Mutating a minibinder against a Dongia hemerythrin-like protein

The site on this hemerythrin-like metal-binding protein from Dongia posed a problem of mixed chemistry. Its mostly helical surface set leucines and tyrosines beside small polar groups and charges of both signs. Covering a nonpolar group generally favors binding, whereas covering a polar one strips away water whose hydrogen bonds need replacing.

Target sequence: MYTLTPAMLTGIAQLDAEHHDLVAAINQLRAAEADGTASDCGKQLRRFRDLLATHFESEEIYLRLLNYPWAGHHADHHGSILTMLDQLQEALLGGERQPGGIAEECYSELLGTVLTMDLRFLNWHQELQSRSR

Starting sequence of the 79-residue binder: MSESEIIFLKVIIKILLAYLKKHPDDSEEYRYAYRELEAVADILGDDDFDDFDYDYEDFIPFSYRDFRTLLKLFRAFIA

Structure prediction before any mutation:
Amino acid sequence: MYTLTPAMLTGIAQLDAEHHDLVAAINQLRAAEADGTASDCGKQLRRFRDLLATHFESEEIYLRLLNYPWAGHHADHHGSILTMLDQLQEALLGGERQPGGIAEECYSELLGTVLTMDLRFLNWHQELQSRSR
Amino acid sequence: MSESEIIFLKVIIKILLAYLKKHPDDSEEYRYAYRELEAVADILGDDDFDDFDYDYEDFIPFSYRDFRTLLKLFRAFIA
């Protein structure tokens, strides 16, 4: 089972709850990899992809509300992840990719995004709060 | 180590490698990243980093403060 690590916590309750739901979706995908068909795995991958897209939209709205200077770059990165997941699903359902290792890729991508893009935003946000008190 | 912890370290490797590529090899940033990369390699018992390098140039627009925050998260993991 993949877990929600401390590194994935933003301190923003809505985003942290969404990260928790995403990790849960990755674990359902992992179960489908182990016990299901490519069709079952593809269904769970789409479910994760759509949940991730919804999370990305919530996050992007939040970034824009705060006038985060790099919100556009952050959103572009989100788009590239979703494109990669769409390509992965096509490969899986087309037989070019076998089930297995997909949940790990999804978890790695989520963690990588949090440790880079979200980390950058959280540092900026903390600096802003220090100035405003 | 749990599988989540192993993936965390592999993601740290990818970020450190991208950071090394972005900075001159005589910079403080390069020296810190290289030292941390050696520390991760020691923990994993693997000194031949698999090619997990993808194009991070636009992906990791880290300031020095951002990089130090990442290192704090890594150091908290190994503490």

All structures and binding changes described here came from a model's predictions, and none was measured.

At the start, the binder's first helix laid Ile7, Phe8, Val11 and Ile15 along a target stretch that included Tyr107, Leu111 and Leu115. Its third and fourth helices met the region around target His73, Leu119, Arg120 and Asn123. Each variant was built on, and compared with, the best design so far, called the parent sequence. All mutations were in the binder, and the target's residues are identified as such.

With Thr69Lys engineered into the fourth helix, the binder was predicted to be a looser partner. Threonine had rested against target Leu119 and Asn123 and hydrogen bonded to the latter. Lysine kept the asparagine interactions but lost the leucine, as did binder Phe62. The short, branched threonine may have covered this nonpolar spot better, and it was retained.

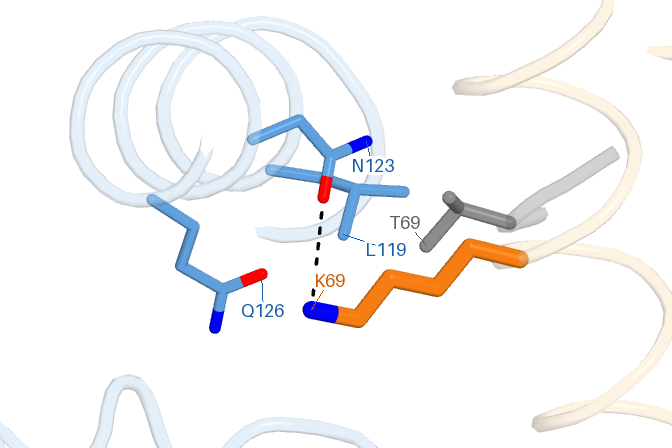
Thr69Lys beside target Leu119, Asn123 and Gln126, with the old side chain in gray, the new one in orange and target residues in blue. Here and below, any dashes link polar atoms that lie close in one sampled model; a bond that most other predictions lack is treated as absent in the text.

Predicted binding strength for the variant combining Phe59Val, Pro61Leu and Ser63Thr was higher than for the parent sequence. In the third helix, Val59 gave up the phenylalanine's packing against target His77 and only grazed target Thr116. Leu61 lay against target His73 and Arg120 as proline had, though without the backbone hydrogen bond to the arginine. Loop position 63 made no lasting contact in either form. Nearby, binder Asp58 gained a hydrogen bond to target His73 and packing against target Met117, while binder Arg65 gained a hydrogen bond to target Gln126. The segment may have settled into a better fit, but no single mutation could be credited. All three were carried forward.

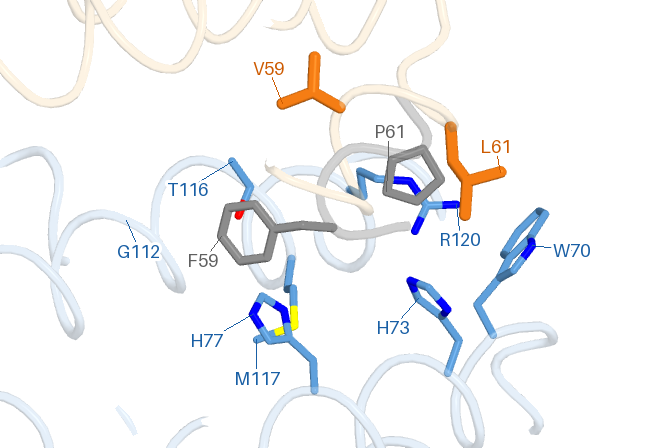
Pro61Leu and Phe59Val near target His73, His77, Thr116, Met117 and Arg120.

Put simply, Phe62Met made the modelled binder stick less tightly. From its loop, phenylalanine had touched both Thr116 and Arg120 of the target, whereas methionine reached only the threonine. A flat ring can lie along an arginine side chain, and a thinner, more flexible replacement probably offered less useful surface. Phe62 stayed.

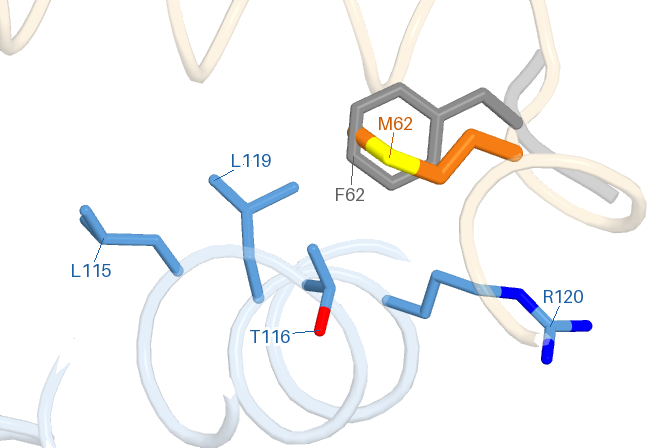
Phe62Met among target Leu115, Thr116, Leu119 and Arg120.

Under Tyr54Lys, predicted binding was better. This loop tyrosine had made no stable contact with the target, but lysine formed a salt bridge with target Glu109. Elsewhere, binder Ile12 came to rest against target Leu115, and binder Thr69 lost its packing against target Asn123. The likeliest source of the gain was that an idle position now complemented a nearby negative charge. Lys54 joined the parent sequence.

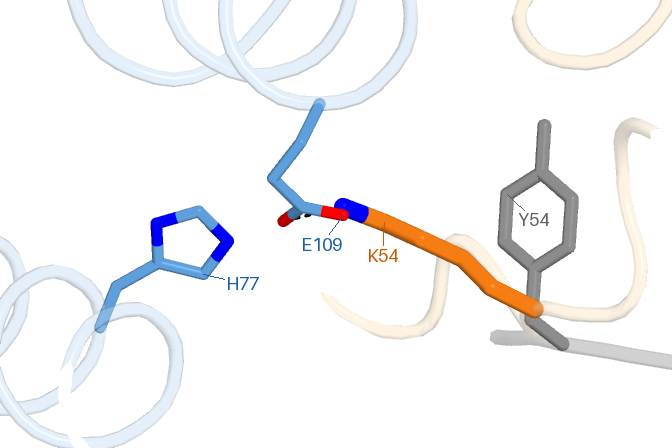
Tyr54Lys with target His77 and Glu109.

Per the model, binding after Glu3Val moved neither up nor down to any clear degree. Near the start of the first helix, valine preserved the contact with target Tyr2 but gave up the salt bridge to target Arg30. That ion pair apparently added little, as often happens where water competes for the charges. The parent sequence kept Glu3.

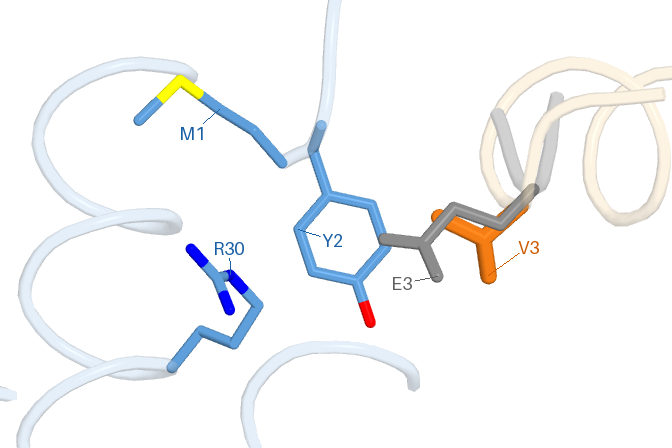
Glu3Val beside target Met1, Tyr2 and Arg30.

Once Ile7Phe was introduced, the target was expected to find the binder a looser partner. Isoleucine had nestled among target Tyr2, Glu104, Tyr107 and Ser108. Phenylalanine lost target Tyr2, and its first-helix neighbors Ser4 and Val11 lost their packing against target Tyr107 and Ser108, respectively. The larger ring plausibly disturbed the seating of the helix despite being hydrophobic, and it was not kept.

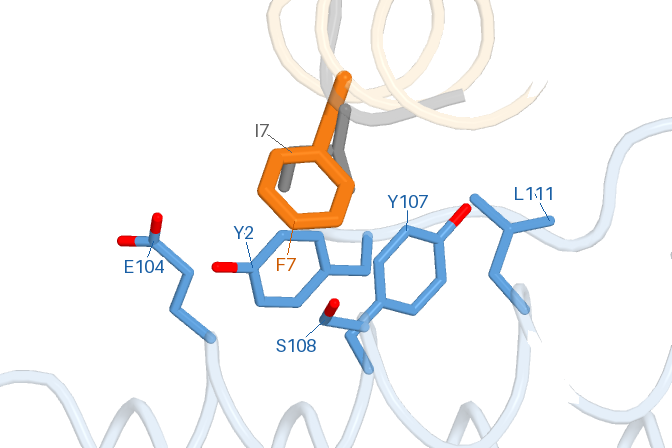
Ile7Phe among target Tyr2, Glu104, Tyr107 and Ser108.

Computed binding strength for the Val11Asn, Ile12Glu and Phe62His variant was far lower than for the parent sequence. Val11 had covered target Ser108 and Leu111, Ile12 had met target Leu115, and Phe62 had lain on target Thr116 and Arg120. The model could not place the variant reliably, so its contacts were unknown. Pressing an amide and a carboxylate against leucines would probably dehydrate them without compensation, although the three effects could not be separated. None of these mutations was kept.

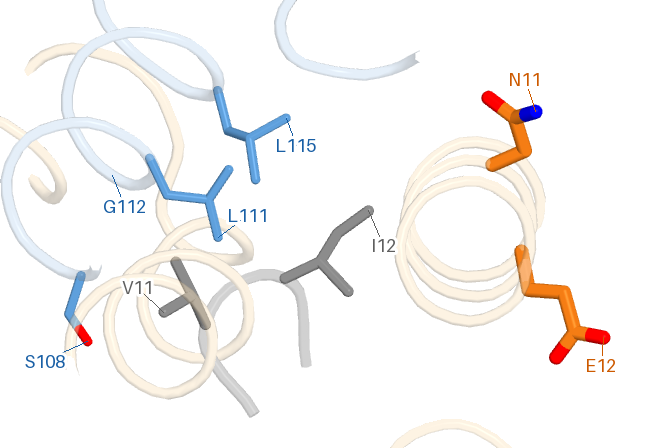
Ile12Glu and Val11Asn, superimposed on the parent's pose, near target Ser108, Leu111, Gly112 and Leu115.

In short, Ile7Arg, Leu61Asp and Asp66Tyr together were predicted to make the binder stick far less tightly. Again no trustworthy binding geometry emerged. Charges replaced the nonpolar side chains that had met target Tyr107 and His73, while a bulky ring replaced the aspartate that had hydrogen bonded to target Asn123. Any of these could have contributed, and the variant was dropped.

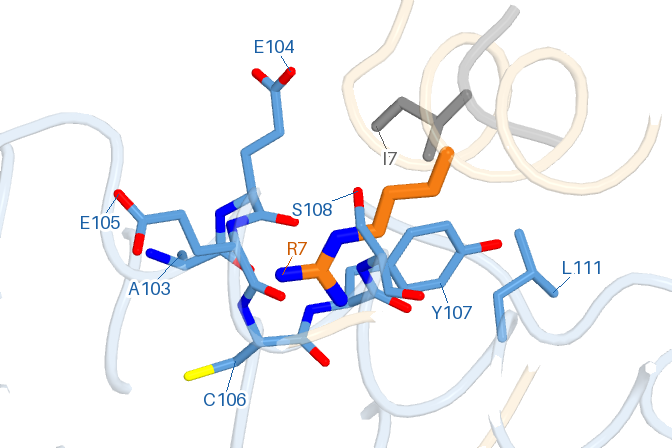
Ile7Arg, superimposed on the parent's pose, near target Glu104, Tyr107, Ser108 and Leu111.

Under Leu70Met, modelled binding was far worse. Leucine in the fourth helix had spanned target Leu115 and Leu119, but methionine touched only the latter. Binder Ile12 also lost target Leu115, and binder Phe62 shifted from target Arg120 to target Leu119. Although this substitution is usually considered conservative, leucine's branched shape seemed to support a whole cluster of packing. Leu70 remained.

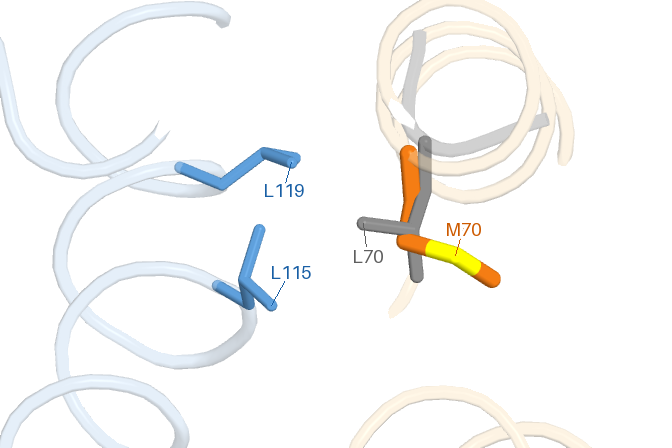
Leu70Met facing target Leu115 and Leu119.

According to the model, Leu61Glu left binding about where it was. Glutamate gave up the leucine's packing against target His73 and only brushed target Arg120, forming no salt bridge despite the opposite charge. New packing of binder Arg65 against target Glu127, and of binder Thr69 against target Asn123, may have compensated. The parent sequence was unchanged.

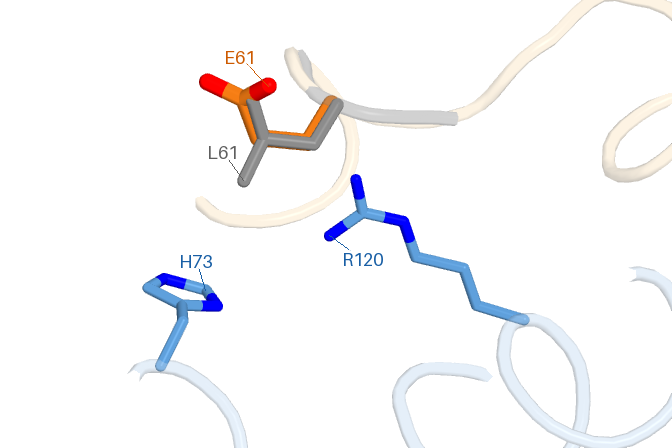
Leu61Glu beside target His73 and Arg120.

With Glu3Asp, Ser4Thr and Phe52Leu built in, the binder was predicted to be an essentially unchanged partner. Asp3 held the salt bridge to target Arg30 but lost target Tyr2. Thr4 reproduced serine's hydrogen bond to the backbone of target Thr3 and its contact with target Tyr107, while loop position 52 had no steady partner before or after. Binder Phe8 lost target Leu115 with no evident net cost. The mutations largely preserved the original chemistry and were not adopted.

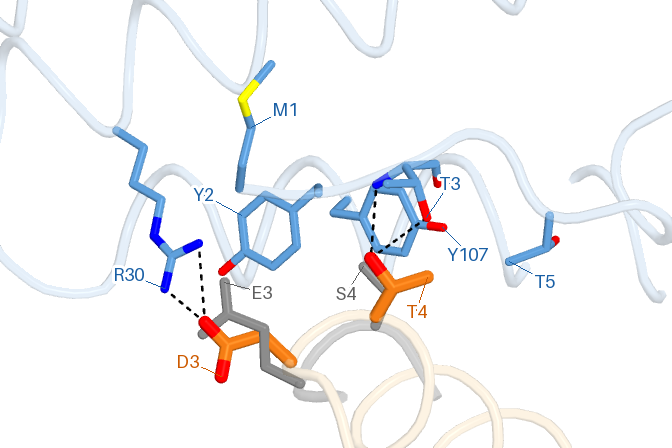
Ser4Thr and Glu3Asp near target Tyr2, Thr3, Arg30 and Tyr107.

Predicted binding strength for the Ser4Asn, Ile7Val and Ile15Val variant was lower than for the parent sequence. Asn4 added contacts with target Tyr2 and Thr3, and binder Tyr56 and Asp58 also gained packing. However, Val7 no longer reached target Tyr2, and both Val15 and Ile12 lost target Leu115. Trimming the isoleucines may have cost more than the additions returned, though neither was tested alone. The variant was set aside.

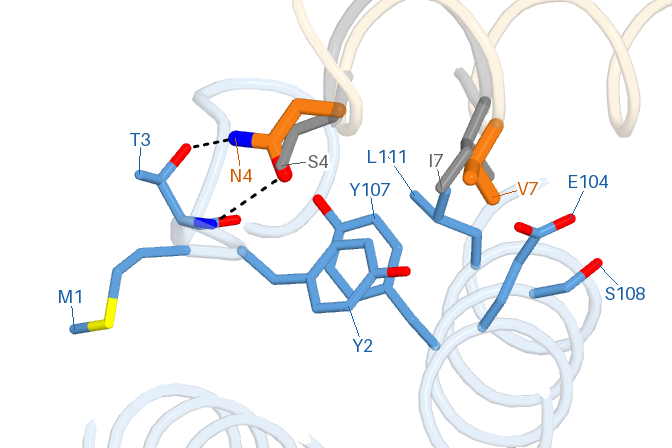
Ile7Val and Ser4Asn near target Tyr2, Thr3, Glu104, Tyr107 and Ser108.

Put simply, Arg65Glu left the modelled binder sticking much as before. From the fourth helix, arginine had hydrogen bonded to target Asn123 and Gln126 and formed a salt bridge with target Glu127. Glutamate made only a hydrogen bond from its own backbone to target Asn123. Tolerance of a charge reversal suggested that the arginine's polar network brought little net benefit. With nothing gained, Arg65 stayed.

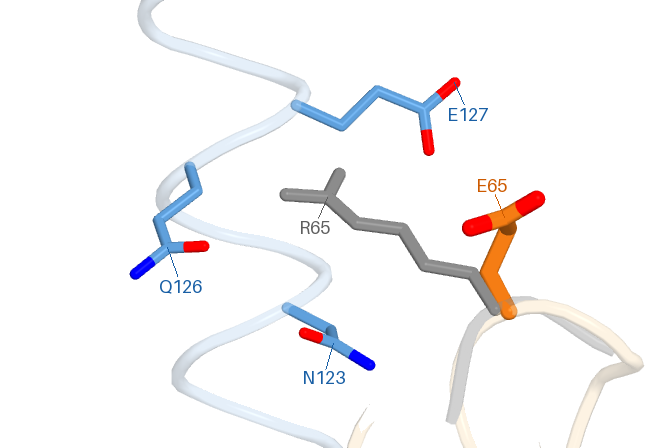
Arg65Glu beside target Asn123, Gln126 and Glu127.

Under Asp66Phe, predicted binding was far worse. This fourth-helix aspartate had fitted against target Leu119 and Arg120 while hydrogen bonding to target Asn123. The variant could not be positioned with confidence, so no new contacts explained the result. Phenylalanine's greater bulk and its lack of a hydrogen-bonding group were both plausible causes, and the mutation was discarded.

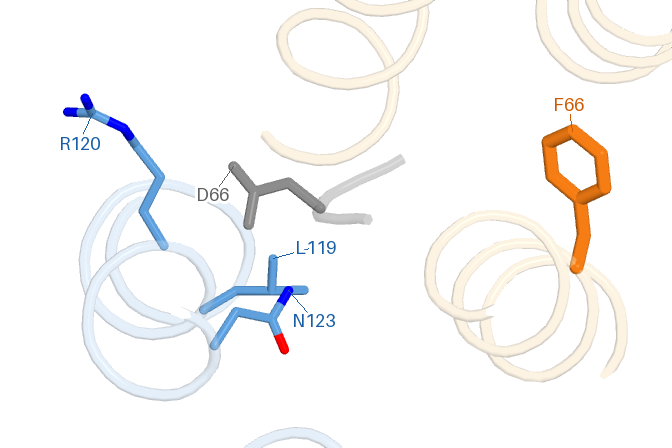
Asp66Phe, superimposed on the parent's pose, near target Leu119, Arg120 and Asn123.

Per the model, binding after Ser4Lys, Lys54Asn and Phe62Tyr moved sharply downward. Lys4 still contacted target Thr3 and Tyr107, but Asn54 lost the salt bridge to target Glu109. Tyr62 exchanged target Arg120 for target Leu119 and hydrogen bonded to the backbone of target Leu115, a residue that binder Ile12 no longer covered. Binder Glu3 also approached the like-charged target Glu104. Poorer electrostatics and altered packing may both have mattered, and the parent sequence stood.

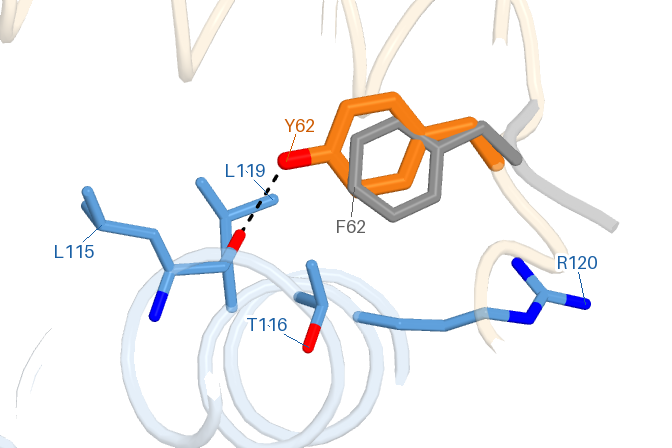
Phe62Tyr among target Leu115, Thr116, Leu119 and Arg120.

With Arg65Lys engineered in, the target was expected to hold the binder about as tightly as before. Lysine kept the packing against target Asn123 and the salt bridge to target Glu127, but lost arginine's hydrogen bonds. This agreed with the glutamate variant in suggesting that those bonds were dispensable. The mutation was not carried forward.

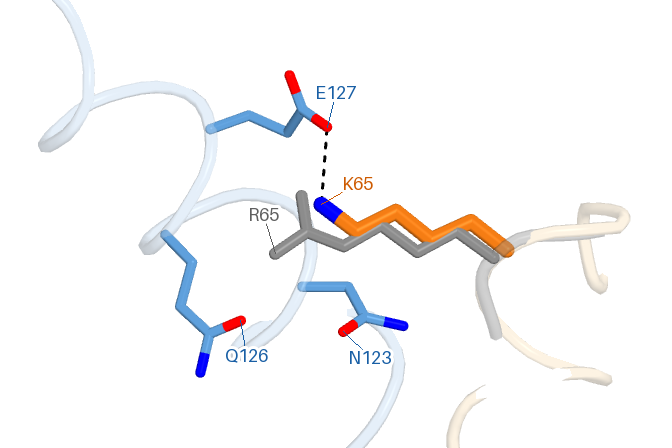
Arg65Lys beside target Asn123, Gln126 and Glu127.

Computed binding strength for the Leu73Ile variant seemed level with the parent sequence. In the fourth helix, leucine had only skimmed target Leu115 and Leu119, and isoleucine just as lightly touched target Ala7 and Leu119. With so little contact at stake, the position of the branch probably mattered little. Leu73 was retained.

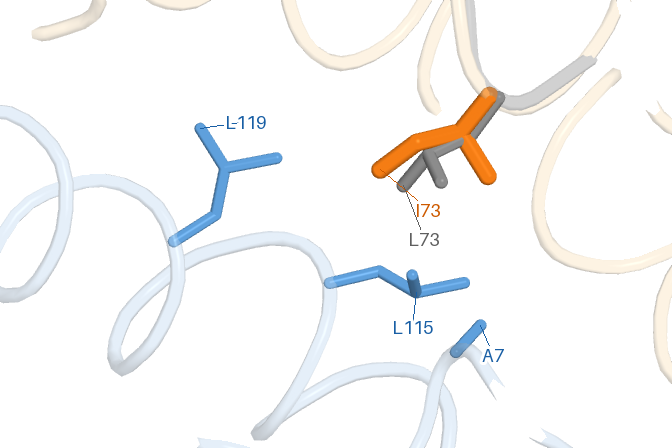
Leu73Ile near target Ala7, Leu115 and Leu119.

In plain terms, Asp66Tyr alone was predicted to make the binder stick far less tightly. Tyrosine kept contact with target Leu119 and Arg120, added target Thr116 and hydrogen bonded to the backbone of target Leu115. Yet the aspartate's hydrogen bond to target Asn123 vanished, as did that from binder Arg65, and binder Ile12 and Ile15 both lost target Leu115. Together with the phenylalanine result, this suggested that a large ring here disrupted the surrounding interface even when it found contacts of its own. Asp66 was kept.

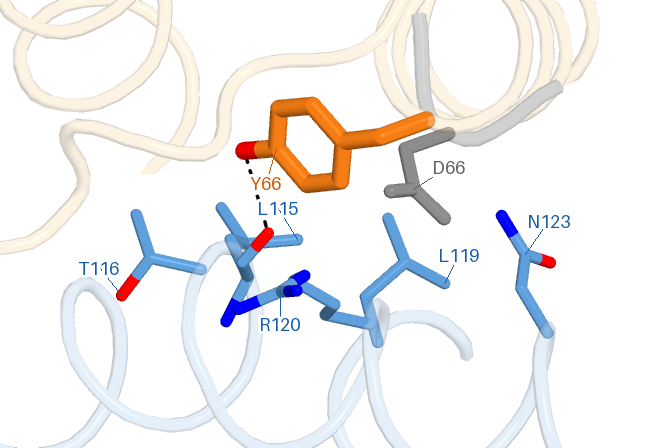
Asp66Tyr among target Leu115, Thr116, Leu119, Arg120 and Asn123.

The best design overall carried Tyr54Lys, Phe59Val, Pro61Leu and Ser63Thr. It was predicted to bind far better than the starting design, and its interface was modelled with confidence.

Final sequence: MSESEIIFLKVIIKILLAYLKKHPDDSEEYRYAYRELEAVADILGDDDFDDFDKDYEDVILFTYRDFRTLLKLFRAFIA

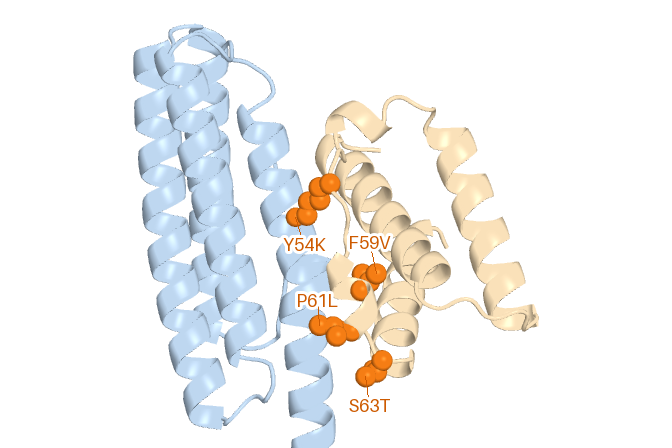
The final complex, with the target in pale blue, the binder in pale orange and the side chains that differ from the start as orange spheres.

The predictions favored a binder that covered target Tyr107, Leu111, Leu115 and Leu119 with closely fitted nonpolar side chains. Single mutations supported the branched shapes of binder Ile7 and especially Leu70. Support for Val11, Ile12 and Ile15 came from combined mutations, and Phe8 shared this surface but was never varied. Around that core, the model preferred binder Phe62 against target Thr116 and Arg120, compact hydrogen-bonding Asp66 and Thr69 beside target Asn123, and a positive Lys54 opposite target Glu109. Binder Val59, Leu61 and Thr63 were favored as a group, while positions 3, 61, 65 and 73 tolerated the single substitutions tried. The predictions argued against aromatic bulk at binder positions 7 and 66, long flexible replacements at 62, 69 and 70, and probably polar or shortened side chains on the first helix's hydrophobic face.